User: The target is an EthD domain-containing protein from Hypocreales.

Target sequence: MSYVVTVLYPHREGATFDHKYYLDKHMPLVDRHWKPAGLQKWEIVDFDFSADGKAPQFSVAAVLTWKDEESSKAALAGPGGAEIVGDIVKFSSEQPIIIAGRLAATG

Starting minibinder sequence: GKNRSMKLTESELAALKFSFGKRKPKAMEVIKKIEENGDIITEEQLEELKKYAAEMPPNYSALAMIALASIAPSMAQ

The two are predicted to dock like this:
């Protein structure tokens, strides 16, 4: 059963996010470590709208679809974990929030 | 007993510092001592950082747990 890890970067006054570094450097690093370990795809969302008319609570989400829960947890604990987390400071001023769960349905 | 220690890579050190940040000042004190000792982490310091990570709010402890988990296997070698 597919397992989805969602990484949310908070939006706040003064927060910065380097999209070019993220796509040109960070995501290839993710591919190198996590695609062999069971990461099936990643999707990046740049938030530009909130239904309440205010700035979105998050600026960017990375939606990571894994083969299964066990593969995702093993990969996060594996050799790439520290390298990937340690790279975040190079593109984000904010610590992300990480939530995860089963892919319960698709339409 | 044995003095189990290892030198942290630049990435590992950056991951720890980023993960704890200002949310856990006591963990940052441990990390500072690691830096002052040539980036060498001991088994005792690793266990201290694991305890501090468990004390963080669930949303933020995940980053710390990822970094610590990738370091912990190296210490077991």
């Amino acid at each position: 059963m597919s397992y989805v890890v969602t990484v949310l970067y908070p939006h706040r006054e003064g927060a910065t996010f380097d999209h070019k570094y993220y796509l040109d450097k960070h995501m290839p690093l993710v591919d190198r470590h996590w695609k062999p370990a069971g990461l099936q795809k990643w999707e990046i969302v740049d938030f530009d709208f909130s239904a309440d008319g205010k700035a979105p609570q998050f600026s960017v989400a990375a939606v990571l679809t894994w083969k299964d829960e066990e593969s995702s947890k093993a990969a996060l604990a594996g050799p790439g974990g520290a390298e990937i987390v340690g790279d975040i400071v190079k593109f984000s001023s904010e610590q992300p929030i990480i939530i995860a769960g089963r892919l319960a349905a698709t339409g | 007993g044995k003095n189990r220690s290892m030198k942290l890579t630049e990435s590992e050190l950056a991951a720890l510092k980023f993960s704890f940040g200002k949310r856990k000042p006591k963990a940052m004190e441990v990390i500072k001592k690691i830096e002052e000792n040539g980036d060498i982490i001991t088994e005792e310091q690793l266990e201290e950082l694991k305890k501090y990570a468990a004390e963080m709010p669930p949303n933020y402890s995940a980053l710390a747990m990822i970094a610590l988990a990738s370091i912990a296997p190296s210490m077991a070698q």

Model: All structures and binding outcomes here are computational predictions, and none has been measured.

User: What happens when the binder takes p.Glu12Ser, p.Phe20Gln and p.Ile66Val together?

Model: The modelled interaction gets much weaker, so the starting design remains the template. In helix 1, binder Glu12 rests against target Ala82, which serine only grazes, and Gln20 loses the phenylalanine's faint contact with target Gln95. In helix 4, Val66 keeps target Leu76 and Gly81 but no longer reaches Val85. Binder Ser70 gains packing against target Ala82, while Tyr60 leaves target Ile97. Thinner packing may explain the drop, though no single mutation can be blamed.

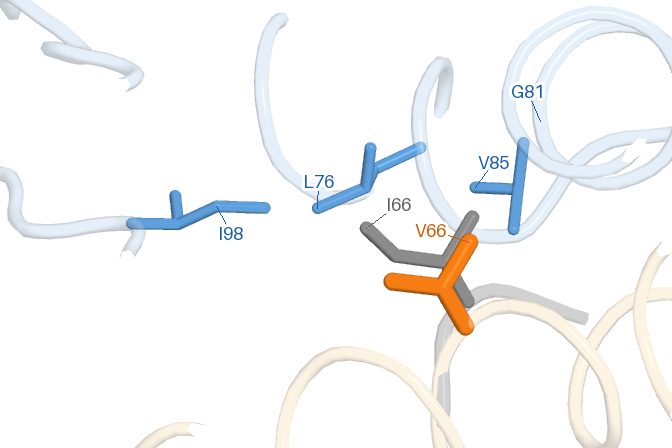
Binder p.Ile66Val near target Leu76, Gly81, Val85 and Ile98, with the old side chain gray, the new one orange and target residues blue. The close-ups each come from a single predicted structure, whose polar contacts are dashed; some don't hold up in repeat predictions, and the text doesn't count them.

User: What about p.Glu12Tyr alone?

Model: It scores far below the template and is dropped. The glutamate lies against target Ala82, but with tyrosine there the binder has no reliable placement, so the ring's contacts are unknown.

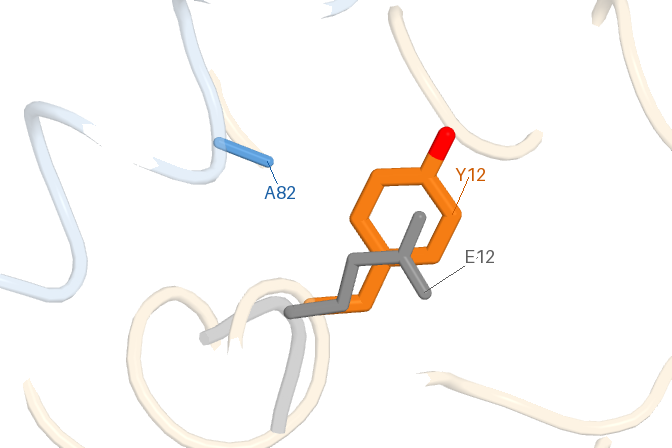
Binder p.Glu12Tyr beside target Ala82.

User: How does p.Ala14Ser fare?

Model: The calculation strongly disfavors it. Ala14, in binder helix 1, sits against target Gly86, whose lack of a side chain lets a helix come close. A hydroxyl might be hard to accommodate there, but the candidate's position is too uncertain to confirm that.

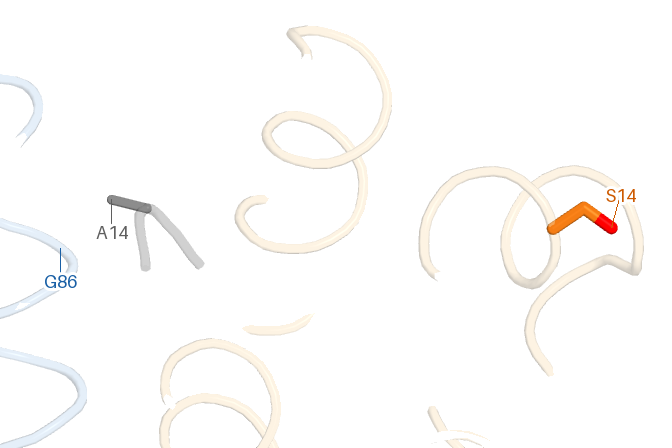
Binder p.Ala14Ser near target Gly86, with the variant laid onto the earlier design's pose.

User: And p.Ser11Ala, p.Ser19Ala and p.Ser70Ala together?

Model: This candidate is predicted to bind much worse, and has no dependable docking. In the template, binder Ser11 touches target Glu83, Ser19 hydrogen bonds through its backbone to target Gln95, and Ser70 bonds to the backbone of target Ala82. Alanine can keep a backbone bond but has no hydroxyl to offer, making Ser70 a plausible suspect, though it is not isolated.

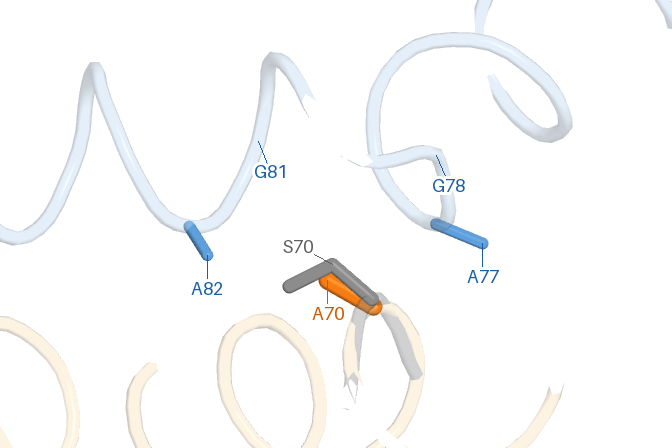
Binder p.Ser70Ala among target Ala77, Gly78, Gly81 and Ala82.

User: What does p.Lys26Arg do?

Model: It greatly weakens the modelled interaction and leaves the binding arrangement unresolved. Lys26, in binder helix 2, has no lasting target contact, and arginine keeps its charge, so the contacts do not explain this result.

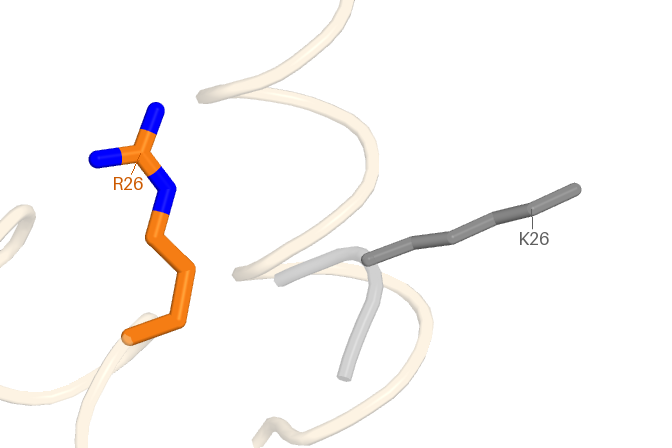
Binder p.Lys26Arg laid onto the earlier design's pose, with no target residue close enough to draw.

User: What about p.Phe18Gly?

Model: The candidate falls far below the template, with no trustworthy fit. Phe18, in binder helix 1, nestles against target Ile88, Val89, Gln95 and Pro96, and its backbone bonds to Gln95. Glycine removes the ring from this largely hydrophobic patch and tends to loosen helices, and either effect could account for the loss.

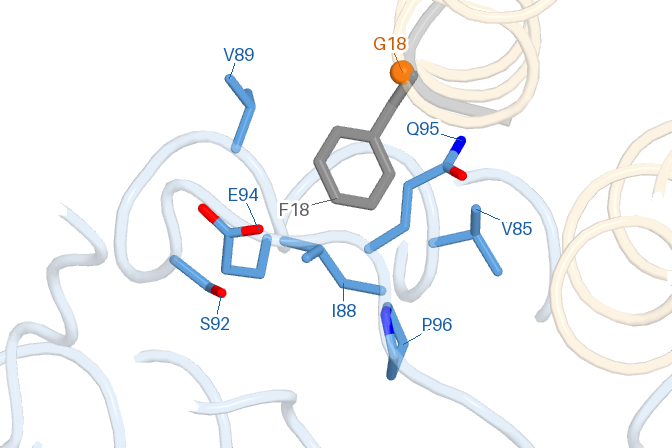
Binder p.Phe18Gly near target Ile88, Val89, Gln95 and Pro96.

User: And p.Asn59Ile?

Model: Predicted binding is much worse, so the template is still the starting design. Asn59, in binder helix 4, leans on Ile97 in a target strand. Isoleucine might seem a good partner for it, yet no convincing complex emerges. Its branched shape may fit poorly, but that is conjecture.

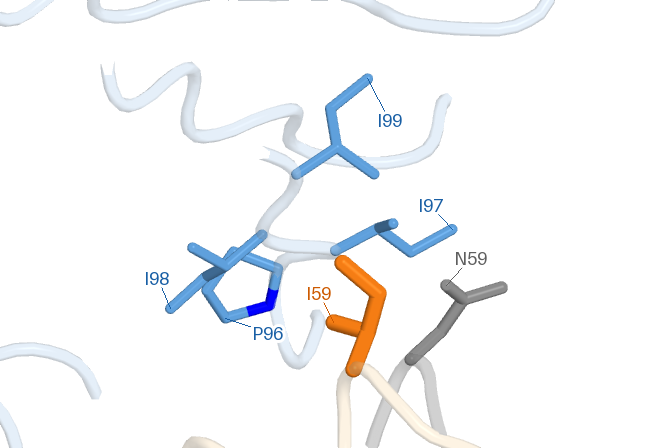
Binder p.Asn59Ile near target Pro96, Ile97 and Ile98, with the variant laid onto the earlier design's pose.

User: What comes of combining p.Glu12Tyr, p.Ala62Gln and p.Pro73Tyr?

Model: The modelled interaction gets stronger, and this candidate becomes the template. Binder Tyr12 keeps the contact with target Ala82, adds Glu83 and hydrogen bonds to the backbone of Pro79. In helix 4, Gln62 touches target Ile98 as the alanine does, but also bonds to its backbone. Tyr73 lies over target Gly78 and Pro79, where the proline has no stable contact.

Elsewhere, binder Leu63 gains target Ile88, and Ser70 gains a bond to the Gly78 backbone and packing against Ala82. Binder Phe18, Arg23 and Tyr60 lose their links to target Pro96, Gln95 and Ile97, respectively.

Aromatic rings suit flat glycine and proline surfaces, and exposed backbone offers hydrogen bond partners, which may explain the gain. Since p.Glu12Tyr alone is strongly disfavored, any benefit from it appears to depend on its companions, whose separate effects are unknown.

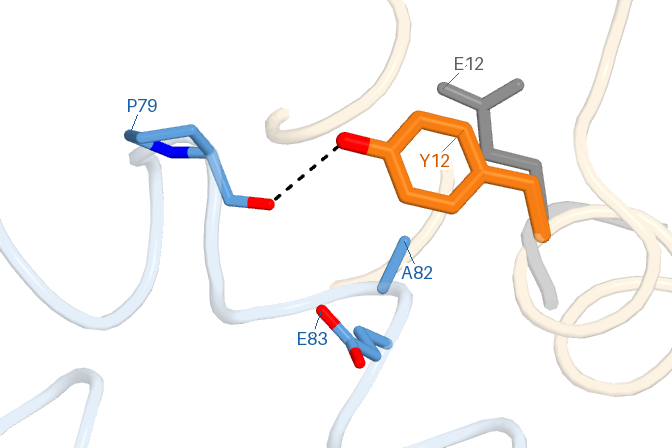
Binder p.Glu12Tyr beside target Pro79, Ala82 and Glu83.

User: From there, what about p.Ala14Val, p.Phe18Tyr and p.Ala67Ser?

Model: They score below the template and are not kept. Binder Val14 still meets target Gly86. Tyr18 retains the phenylalanine's contacts and adds a bond to the backbone of target Glu94, while Ser67, in helix 4, brushes target Val85 as well as Ala82. However, binder Ser19 loses its backbone bond to target Gln95. Extra bulk may nudge helix 1, though the cause cannot be assigned to one mutation.

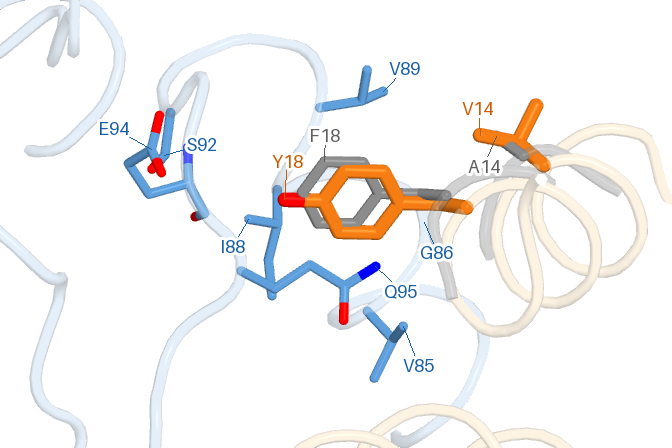
Binder p.Phe18Tyr and p.Ala14Val near target Gly86, Ile88, Val89, Glu94 and Gln95.

User: How about p.Tyr60Ser, p.Ile66Tyr and p.Ser70Phe?

Model: This set is heavily disfavored by the calculation, which cannot settle where the binder sits. In the template, binder Tyr60 only skims target Gln95, but Ile66 fits against target Gly81 and Val85, and Ser70 tucks beside Gly81 and Ala82, bonding to the backbone of Gly78, Pro79 and Ala82. Large rings probably crowd this close approach, and phenylalanine cannot replace the serine's hydroxyl.

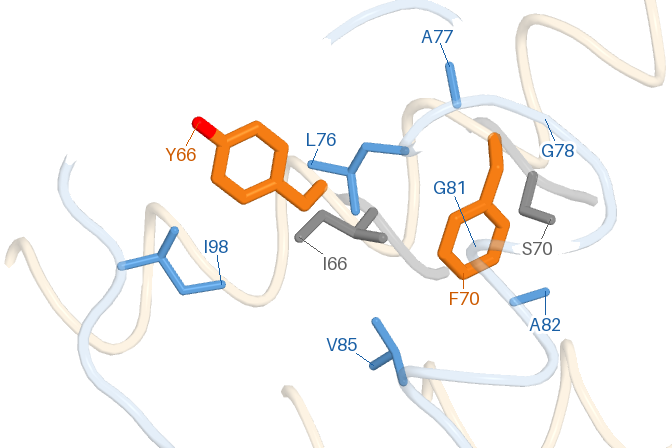
Binder p.Ser70Phe and p.Ile66Tyr near target Leu76, Gly78, Gly81, Ala82 and Val85.

User: What does p.Leu63Met do?

Model: It is predicted to bind worse, and leucine stays. At this site in binder helix 4, both side chains touch target Val85, Ile88, Gln95 and Pro96, so the contacts give no explanation. Branched leucine may fill the space better than flexible methionine.

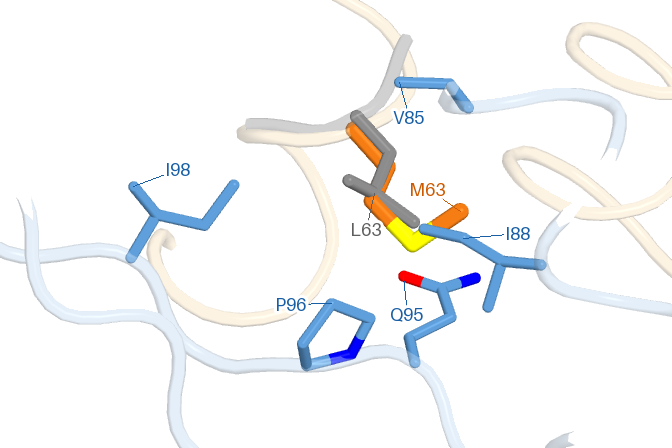
Binder p.Leu63Met among target Val85, Ile88, Gln95 and Pro96.

User: And p.Lys24Met?

Model: The calculation favors it, and it joins the template. Position 24 lies in a binder loop, where neither residue keeps up any contact with the target. Removing the charge might affect the loop, but the interface offers no explanation.

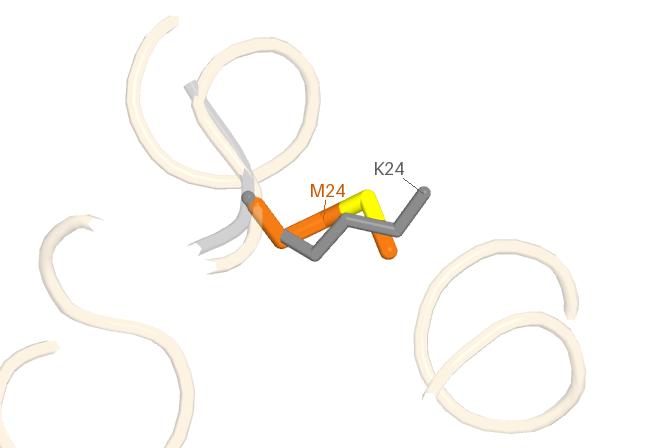
Binder p.Lys24Met, with no target residue close enough to draw.

User: How does p.Leu63Met fare on this template?

Model: It scores far lower, so leucine stays again. Methionine still meets target Val85, Ile88, Gln95 and Pro96, just as leucine does. A drop on both templates suggests that shape matters here beyond hydrophobicity.

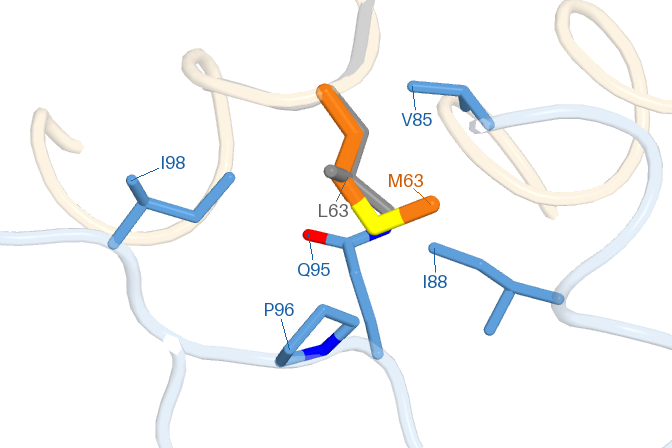
Binder p.Leu63Met on the Met24 template, near target Val85, Ile88, Gln95 and Pro96.

User: What about p.Ser74Arg?

Model: Predicted binding improves, and the mutation is carried forward. Ser74, in binder helix 4, hardly reaches target Pro79, whereas arginine lies against it, although binder Ser70 gives up packing against target Gly81. No salt bridge appears, so the benefit may come from the longer side chain covering the proline ring.

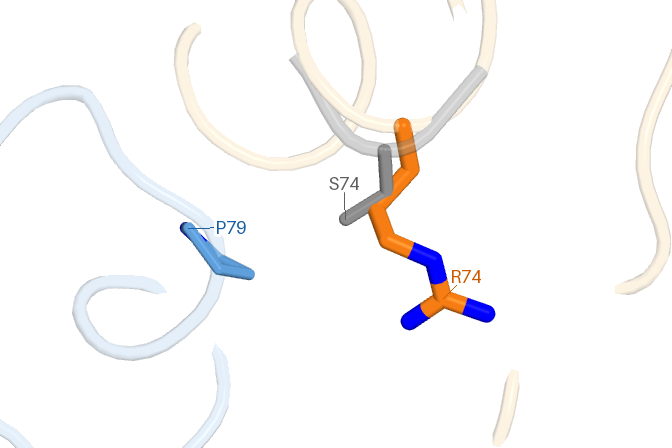
Binder p.Ser74Arg beside target Pro79.

User: And p.Ser19Ala by itself?

Model: The modelled interaction is about the same, and the template keeps serine. Binder Ala19 preserves the bond to target Gln95, which uses the binder's backbone, and Ser70 gains a bond to the backbone of target Gly81. The hydroxyl at 19 seems dispensable here, hinting that the earlier triple alanine result owes more to position 11 or 70, though that template differs.

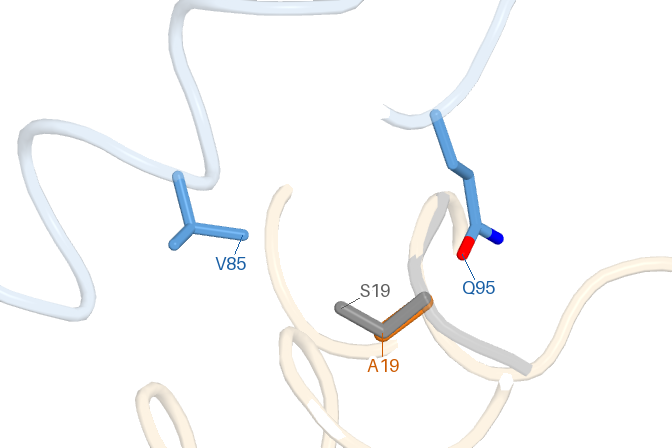
Binder p.Ser19Ala near target Val85 and Gln95.

User: What does p.Lys26Arg do on this template?

Model: It scores about level and is not adopted. Neither side chain holds a contact with the target. The large drop on the starting design may therefore reflect that design's fragile predicted docking more than a need for lysine.

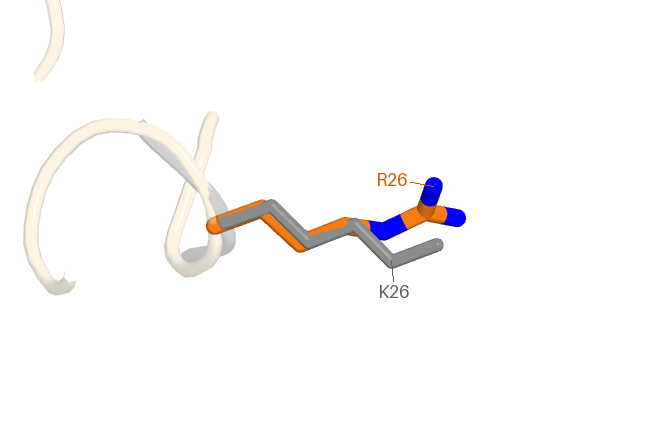
Binder p.Lys26Arg, with no target residue within drawing range.

User: Which design is best overall?

Model: The one carrying p.Glu12Tyr, p.Lys24Met, p.Ala62Gln, p.Pro73Tyr and p.Ser74Arg. It is predicted to bind far better than the start, with a confidently modelled interface.

Final sequence: GKNRSMKLTESYLAALKFSFGKRMPKAMEVIKKIEENGDIITEEQLEELKKYAAEMPPNYSQLAMIALASIAYRMAQ

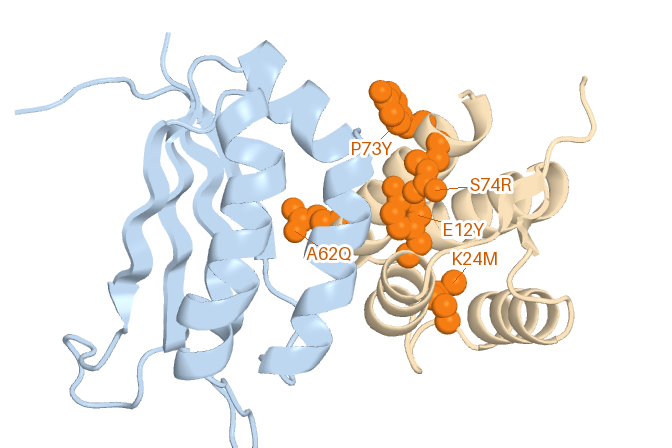
The whole final complex, with the target pale blue, the binder pale orange and side chains that differ from the start as orange spheres.

User: What does this target want from a binder?

Model: The predictions favor binder helices 1 and 4 fitting closely around the target's Ala77 to Val89 stretch and reaching Gln95 to Ile98. The hydrophobic center has phenylalanine at binder position 18 against target Ile88 and Val89, leucine at 63 against Val85 and Pro96, and isoleucine at 66 against Gly81 and Val85. Small residues occupy the close approaches: binder Ser11, Ala14, Ala15 and Ala69, plus Ser70, which bonds to target backbone. Position 19 works through its backbone and accepts serine or alanine.

At the edges, the predictions favor Tyr12, Gln62 and Tyr73 as a set, adding bonds to target backbone and cover over Gly78 and Pro79, and Arg74 against that same proline. Binder Met24 is favored for reasons the contacts do not show.

They disfavor glycine at 18 and methionine at 63, and, on the starting design, serine at 14, isoleucine at 59 and tyrosine at 12 alone. Shrinking Ile66, removing the Ser70 hydroxyl or placing rings at those positions also looks unfavorable, though that evidence comes only from combined mutations.